Q: The target is a YncE family protein from Enterobacteriaceae, possibly a single domain of it, with this sequence: MKVPQAQGATDIARDPQTGRLYVASQETNNVVVLDADGKVLADTYIGAGGVSVVWDPLTSQVFAATRAGGTVAVLNKDGKLVANIPMDNTPNNLSAGPDGAVYLVSMYGTTGDKVQTGSVTKITAQK

The starting binder is a nanobody, numbered sequentially along its chain: EVQLVESGGGVVQPGGSLRLSCAASGSISRILMMAWYRQAPGKQRELVALIFEDGLTISADSVKGRFTISRVNAKDTVYLQMNSLRPEDTALYYCYMDQEDSDGLQSYWGQGTLVTVSS

Here is the predicted structure of the unmutated complex.
């Protein structure tokens, strides 16, 4: 299945309840929302270098890391941007646990250096 | 345009409490989220707590159970109740806001309010 709205696709997440897919792309700087049949439902700009995306079942929200943009974008289940959280680092990878915790792996050092350090940030959503 | 004005910072002993407030004024449209960040000397600025339009919150793990973010939509104001303060909480605390207007998502920072936790 080809998704031309998502060039340089880097990661995909799935809402198991609806079967919706959320595709992060570093070339088009967006999250594309697909239904279970692959039809495009939404196409949302999130910032430069979308590199990771996760579904958080506790909040029914989508978290996407923007590497060059330096943010974590938050979208609702329909793909609407509801926050774009500034980070003081280079977001790279996201992971979600069943308890609703979202973990962000970030990089430091970007110019000419081999980066040997990073950070893990726990983002805990609460109602 | 939009201005965010923080207040409530000060000097407090370890174990004490403070309540920060941030009022948004100007061309306010649909506020999507408000947040508190902090920056200690020599450290990167970090998210402390965030509240979405629907009332869901995100908090840094280091303040979980001690700090509570809340929002009063009628006054376009966000609060941070800080309990059980520690010297490590000493920082300049910044208000942050995302709002949606006809041009899309717009972001704003306050100037900060200083919190010092020391004996």
């Amino acid at each position: 299945m080809k998704v031309p709205q998502a060039q340089g696709a880097t990661d995909i997440a799935r809402d198991p309840q609806t079967g919706r897919l959320y595709v992060a792309s570093q070339e088009t700087n967006n999250v594309v929302v697909l239904d279970a049949d692959g039809k495009v439902l939404a196409d949302t700009y999130i910032g430069a270098g979308g590199v990771s995306v996760v579904w958080d079942p506790l909040t029914s929200q989508v978290f996407a890391a923007t590497r060059a943009g330096g943010t974590v974008a938050v979208l609702n289940k329909d793909g609407k941007l509801v926050a774009n959280i500034p980070m003081d680092n280079t977001p790279n990878n996201l992971s979600a646990g069943p308890d609703g915790a979202v973990y962000l792996v970030s990089m430091y050092g970007t110019t000419g250096d081999k980066v040997q350090t990073g950070s893990v940030t726990k983002i805990t959503a609460q109602k | 345009e939009v201005q965010l004005v923080e207040s409530g910072g000060g000097v407090v002993q370890p174990g004490g409490s403070l309540r920060l407030s941030c009022a948004a004024s100007g061309s306010i449209s649909r506020i999507l989220m408000m947040a508190w960040y902090r920056q200690a000397p020599g450290k990167q600025r970090e998210l402390v707590a965030l509240i979405f339009e629907d009332g869901l919150t995100i908090s840094a793990d280091s303040v979980k159970g001690r700090f509570t973010i809340s929002r009063v939509n009628a006054k376009d104001t966000v609060y941070l109740q800080m309990n059980s303060l520690r010297p490590e909480d000493t920082a300049l605390y910044y208000c942050y806001m995302d709002q949606e207007d006809s041009d899309g998502l717009q972001s704003y920072w306050g100037q900060g309010t200083l919190v010092t936790v020391s004996s």

A: All structures and binding outcomes here are predicted from models of the complex, not measured.

Q: What does the first trial, L105H in the binder's CDR3, do?

A: Predicted affinity decreases sharply. Leu105 rests against the target's Leu81, whereas the histidine variant cannot be placed on the target with confidence. A polar ring may be a poor partner for that hydrophobic side chain. The starting design remains the parent sequence.

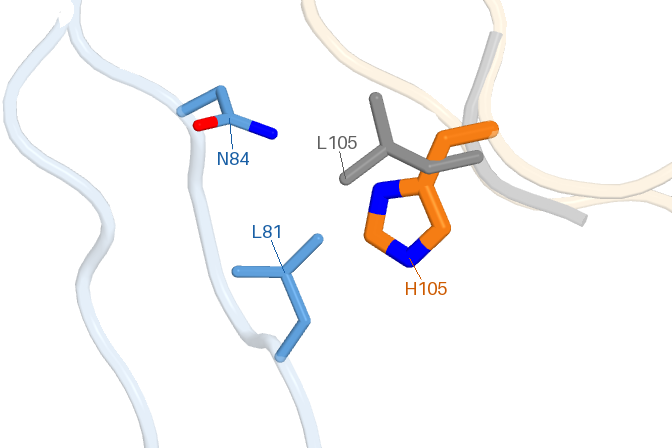
L105H near the target's Leu81 and Asn84, with the old side chain gray, the new one orange and target residues blue. The close-ups each come from a single predicted structure, whose polar contacts are dashed; only those that persist from model to model count as bonds in the text.

Q: What about T57N in CDR2 with Y96L in CDR3?

A: Predicted affinity is about the same, so neither is kept. Asn57 retains the hydrogen bond to the target's Gln126, which joins backbone to backbone and needs no particular side chain. Leu96 loses the tyrosine's hydrogen bond to the backbone of target Asn84 but still touches Pro86.

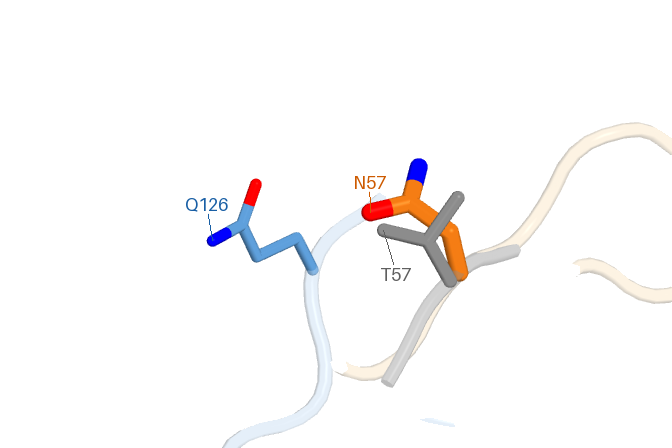
T57N beside the target's Gln126.

Q: How do F52R in CDR2 and Y96Q and E100D in CDR3 fare together?

A: This is expected to be a much weaker binder. In the parent sequence, Phe52 covers the target's Gln61, Val74, Val82 and Ala83, Tyr96 meets Asn84 and Pro86, and Glu100 forms a salt bridge with Lys80. The variant has no reliable placement. Arginine on a mostly nonpolar patch could be costly, but the blame cannot be divided.

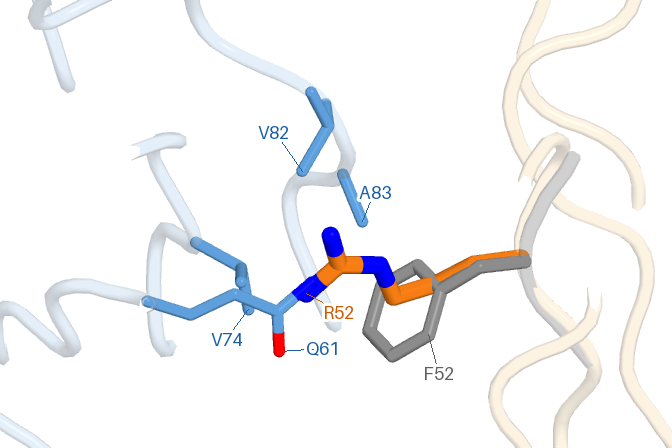
F52R overlaid on the parent's pose, with the target's Gln61, Val74, Val82 and Ala83.

Q: And M33Q in CDR1, with T57A and I58M in CDR2?

A: Predicted affinity increases, and all three enter the parent sequence. Gln33 touches the target's Ala83 as methionine did. Ala57 keeps the backbone bond to Gln126 and now also lies against it. Met58 adds Thr124 to the isoleucine's contacts with Phe63, Ile123 and Ala125.

The binder's framework joins in: Asp61 and Ile69 gain backbone hydrogen bonds to the target's Lys122 and Gln126, respectively, and Thr68 touches Gln126, although binder Leu56 leaves Lys127. A closer fit along this target strand may explain the gain, but no substitution can claim it alone.

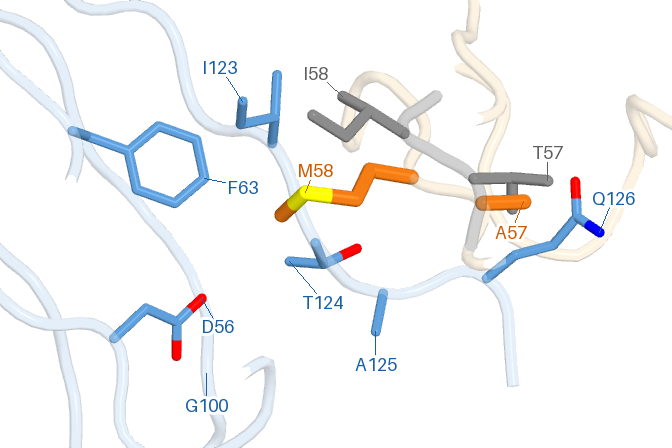
I58M and T57A among target residues including Phe63 and Ile123 through Gln126.

Q: What happens with L32I in CDR1, F52I and Y96V?

A: The combination is predicted to be severely damaging. The parent's Leu32 touches the target's Val82, Phe52 spreads over the patch around it, and Tyr96 reaches Asn84 and Pro86. The variant's position on the target is uncertain. All the replacements branch close to the backbone, so staying hydrophobic may not make up for a different shape.

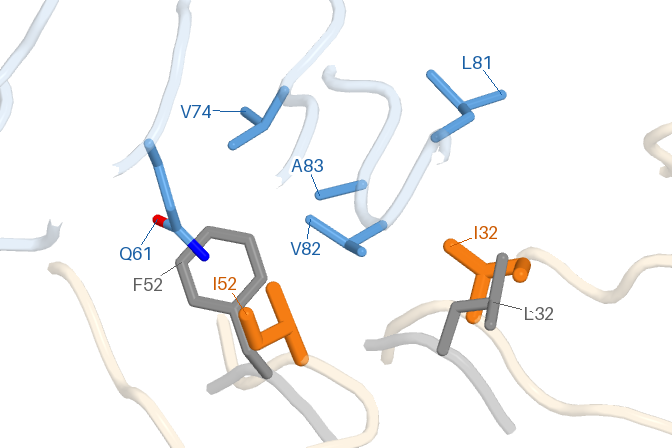
F52I and L32I near the target's Gln61, Val74, Leu81, Val82 and Ala83.

Q: What is the effect of G104R in CDR3?

A: It is predicted to be tolerated, without benefit, and is not kept. Neither glycine nor arginine holds a lasting contact with the target, which probably leaves room for the larger side chain. The neighboring binder residue Leu105 loses touch with target Leu81 at no evident cost.

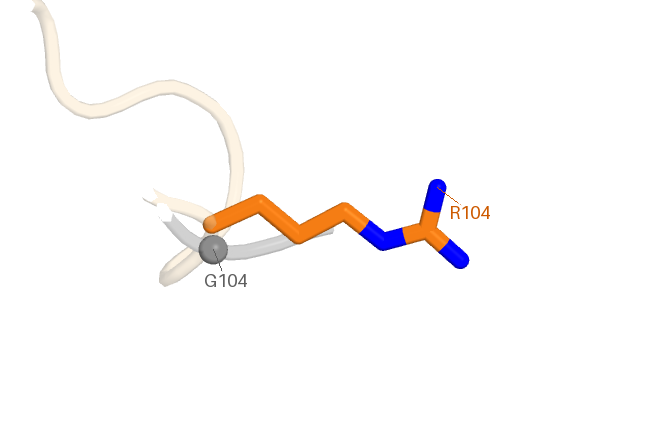
G104R, with no target residue close enough to be drawn.

Q: How about A57R with L105E?

A: Predicted affinity decreases. Arg57 keeps the alanine's contacts with the target's Gln126. Glu105 gains a hydrogen bond to Asn84 but gives up Leu81. Elsewhere, the binder's Arg45 loses its backbone bond to Asp88, Phe52 leaves Val82, and Thr68 leaves Gln126. New polar bonds apparently do not cover these losses, though either substitution could be responsible.

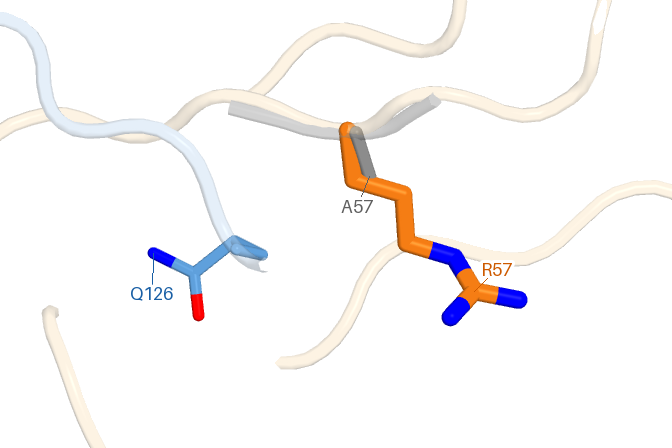
A57R beside the target's Gln126.

Q: What comes of L56I in CDR2 and D101A in CDR3?

A: The pair is predicted to be advantageous, and both are carried forward. Ile56 touches the target's Thr59 just as leucine did, and position 101 has no persistent target contact before or after. Binder Leu105 now also reaches Ala83, but the contacts do little to explain the gain.

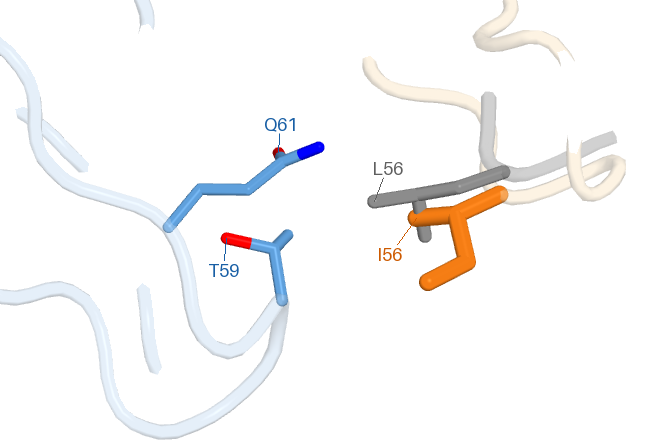
L56I near the target's Thr59 and Gln61.

Q: And S59T in CDR2 with Y96N?

A: Predicted affinity hardly moves, so the parent sequence stands. The binder's Thr59 keeps the backbone bond to target Thr124 and adds contact with Gln126. Asn96 lets go of Asn84 and Pro86, and binder Gln33 loses a hydrogen bond to the Asn84 backbone. New framework contacts may compensate: Arg45 with the target's Pro86, Leu47 with Ile85, and Lys64 with Thr124.

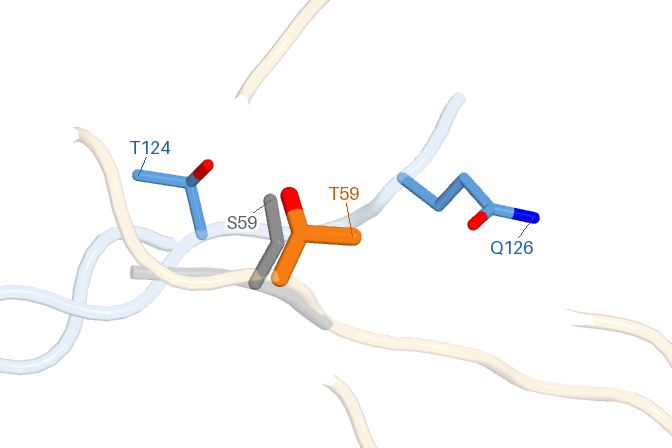
S59T beside the target's Thr124 and Gln126.

Q: What does L105H do in the present parent sequence?

A: It again gives a large decrease in predicted affinity. Leucine touches the target's Leu81, Ala83 and Asn84, while histidine keeps only Asn84, to which it hydrogen-bonds. Binder Glu100 also loses its salt bridge with Lys80. Since G104R shed the Leu81 contact harmlessly, the trouble may be a wider disturbance of CDR3.

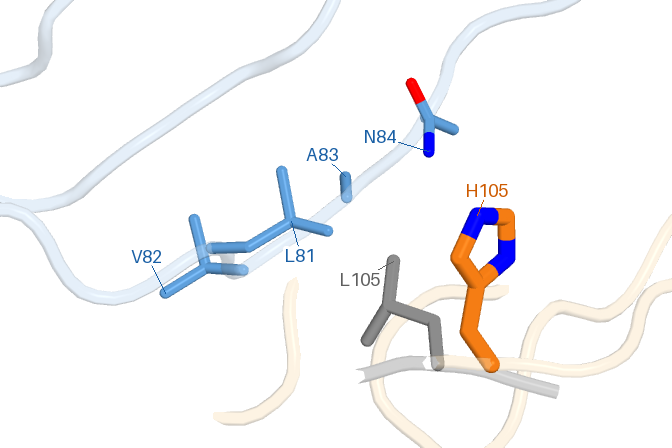
L105H along the target's Leu81, Val82, Ala83 and Asn84.

Q: How does D98F in CDR3 turn out?

A: The variant is expected to be a stronger binder and becomes the parent sequence. Aspartate hydrogen-bonded to the backbone of target Asn84, whereas phenylalanine lies across Ala83 and Asn84. Binder Tyr96 gains a hydrogen bond to Asn84, while Leu105 withdraws from Leu81 and Ala83. This substitution stands alone, and suggests that covering the strand with a nonpolar ring is worth more than holding a charge against it.

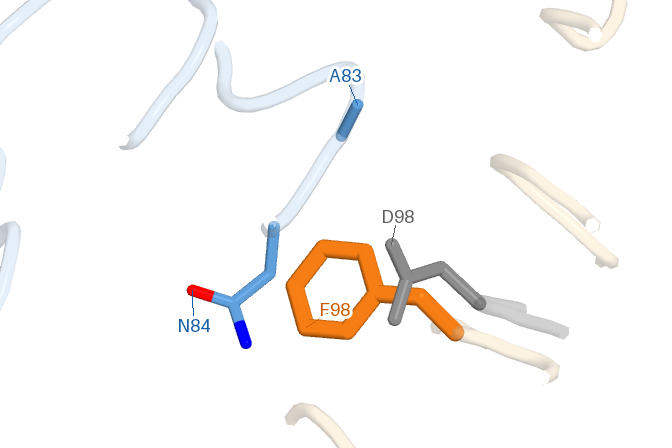
D98F against the target's Ala83 and Asn84.

Q: What about Q33T?

A: Predicted affinity decreases. Both residues touch the target's Ala83, but glutamine hydrogen-bonds to the backbone of Asn84, and the shorter threonine bonds to that of Val82 instead. Binder Tyr96 also loses its bond to Asn84. Glutamine's reach seems to suit the polar network there better.

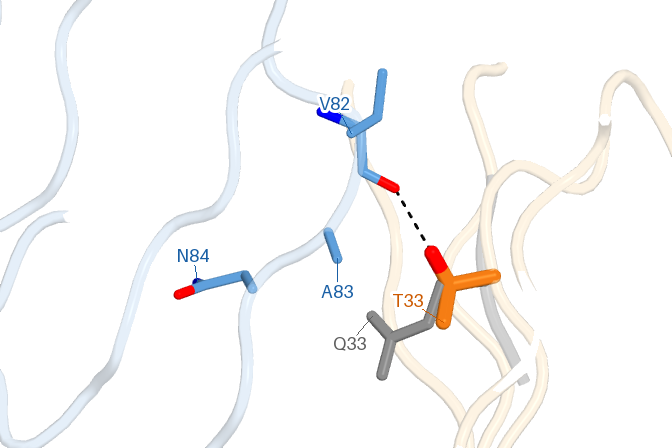
Q33T beside the target's Val82, Ala83 and Asn84.

Q: And Y96T with S107Y, both in CDR3?

A: A much weaker binder is expected. Thr96 abandons the tyrosine's bond to target Asn84 and its contact with Pro86. Ser107 only grazed Asn84, and Tyr107 now sits against Pro86. The relocated ring may be a poor stand-in, but a small residue at 96 was tolerated earlier, so losing Tyr96 need not be the whole cause.

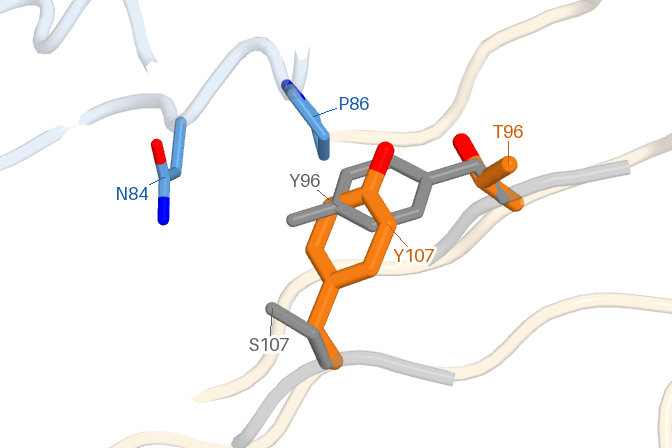
Y96T and S107Y near the target's Asn84 and Pro86.

Q: What follows from F52L with Y96H?

A: They are predicted to be highly damaging. Leu52 keeps the target's Val82 but loses Gln61, Val74 and Ala83. His96 stays against Pro86 without bonding to Asn84. The binder's Arg45 also loses its backbone bond to Asp88, and Met58 leaves Thr124. Contacts gained at Gln126 and Leu81 apparently cannot offset losses spread so widely.

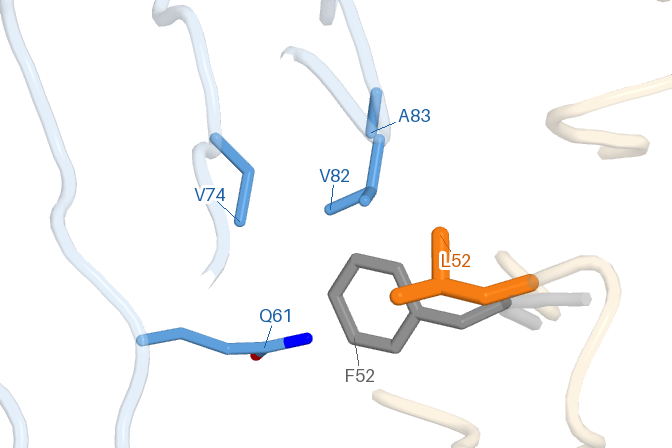
F52L facing the target's Gln61, Val74, Val82 and Ala83.

Q: How do S59M and F98M compare with the parent sequence?

A: Predicted affinity is lower. Met59 retains the backbone bond to target Thr124 and adds contact with Gln126. Met98 touches Ala83 and Asn84 as phenylalanine did, but binder Tyr96 loses its bond to Asn84 and Phe52 leaves Val82. A flexible chain may support its neighbors less well than a ring, though the effect of F98M is not isolated.

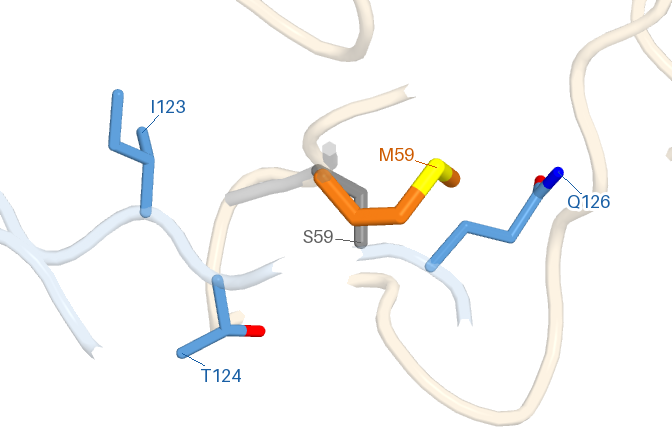
S59M beside the target's Ile123, Thr124 and Gln126.

Q: What about F52N together with M58F?

A: Predicted affinity increases, and both join the parent sequence. Asn52 trades the ring's broad contact for a hydrogen bond to the target's Gln61. Phe58 keeps the methionine's contacts with Phe63, Ile123 and Thr124 and extends to target Thr59 and Ala125. Binder Ile56 now touches Gln61, and Lys64 touches Thr124. A ring may be more useful at 58 than at 52, but the two changes share the credit.

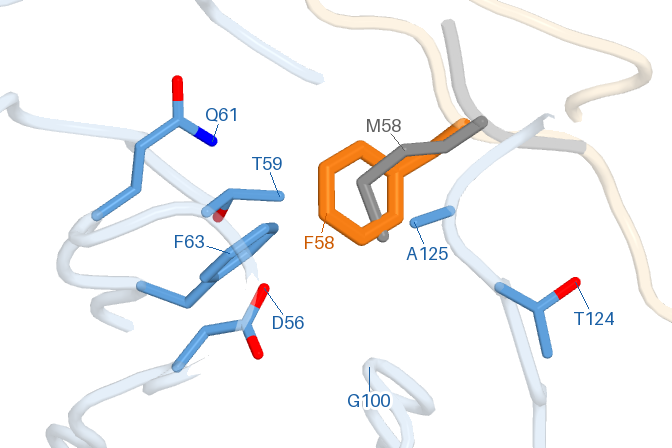
M58F among target residues including Thr59, Gln61, Phe63, Thr124 and Ala125.

Q: And N52Y with S59G?

A: This variant is expected to be a weaker binder. Tyr52 still hydrogen-bonds to the target's Gln61 and adds contact with Val82 and Ala83, while Gly59 keeps the backbone bond to Thr124. However, binder Ile56 leaves target Thr59 and Gln61, and Gln44 loses its bond to the Asp88 backbone. The ring may crowd CDR2, or glycine may loosen its strand.

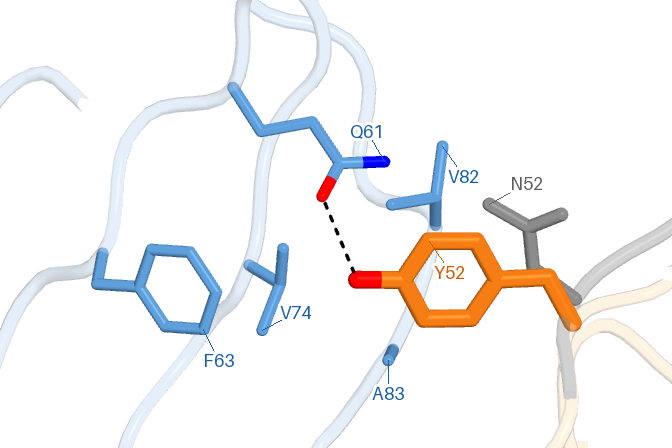
N52Y near the target's Gln61, Phe63, Val74, Val82 and Ala83.

Q: What does F58Q do?

A: Predicted affinity decreases steeply, and it is not kept. Phenylalanine occupies the site lined by the target's Thr59, Phe63, Ile123, Thr124 and Ala125, and with glutamine no dependable binding arrangement emerges. Isoleucine, methionine and phenylalanine all fit here, so the site probably needs a hydrophobic occupant.

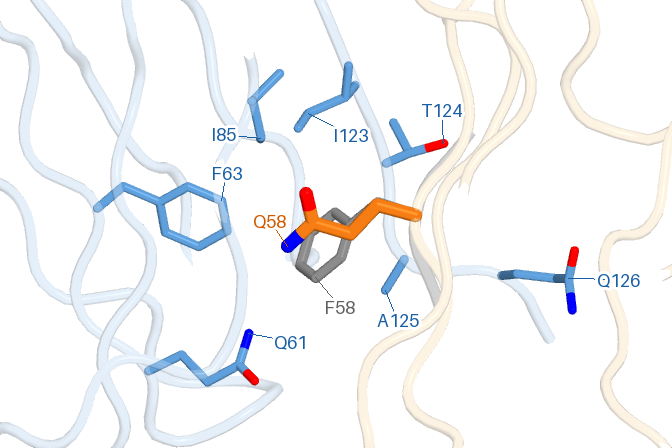
F58Q overlaid on the parent's pose, with target residues including Phe63, Ile85, Ile123 and Ala125.

Q: Which design is best overall?

A: It is the one carrying M33Q, F52N, L56I, T57A, I58F, D98F and D101A. It is expected to be a much stronger binder than the starting design, and its interface is modeled with confidence.

Its sequence is: EVQLVESGGGVVQPGGSLRLSCAASGSISRILQMAWYRQAPGKQRELVALINEDGIAFSADSVKGRFTISRVNAKDTVYLQMNSLRPEDTALYYCYMFQEASDGLQSYWGQGTLVTVSS

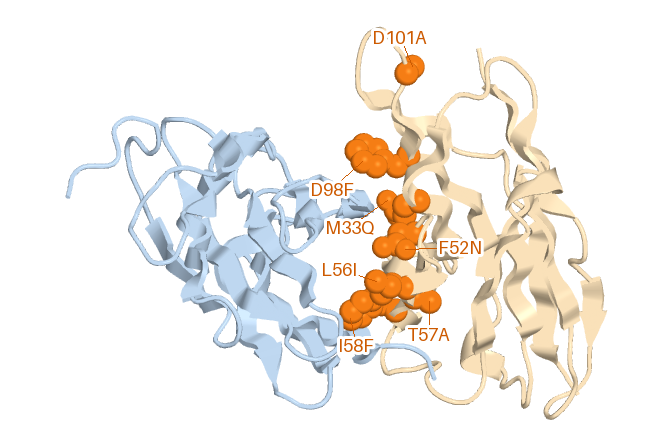
The final complex, with the target pale blue, the binder pale orange and side chains that differ from the start as orange spheres.

Q: What does this target want from a binder?

A: The predictions favor a large hydrophobic residue at binder position 58, against the target's Phe63 and Ile123. Around it, binder residues 57, 59 and 61 pair through their backbones with the target's Gln126, Thr124 and Lys122, and Asp61 adds a salt bridge to Lys122. Alanine at 57 and serine at 59 suffice. With Phe58 present, a compact Asn52 bonded to target Gln61 does well.

Along the target's Ala83 to Pro86, the predictions favor Phe98 for nonpolar cover and Gln33 for its reach to the Asn84 backbone. Tyr96 serves both Asn84 and Pro86, although leucine and asparagine were tolerated in earlier combinations. The binder's framework completes the interface, with Tyr37 and Trp109 at Pro86, and Gln44 and Arg45 at Asp88.

The clearest substitutions to avoid are glutamine at 58, histidine at 105, threonine at 33 and a return to aspartate at 98. Arginine, isoleucine, leucine and tyrosine at 52 also appear only in variants with lower predicted affinity, but always alongside other changes, so that warning is less certain.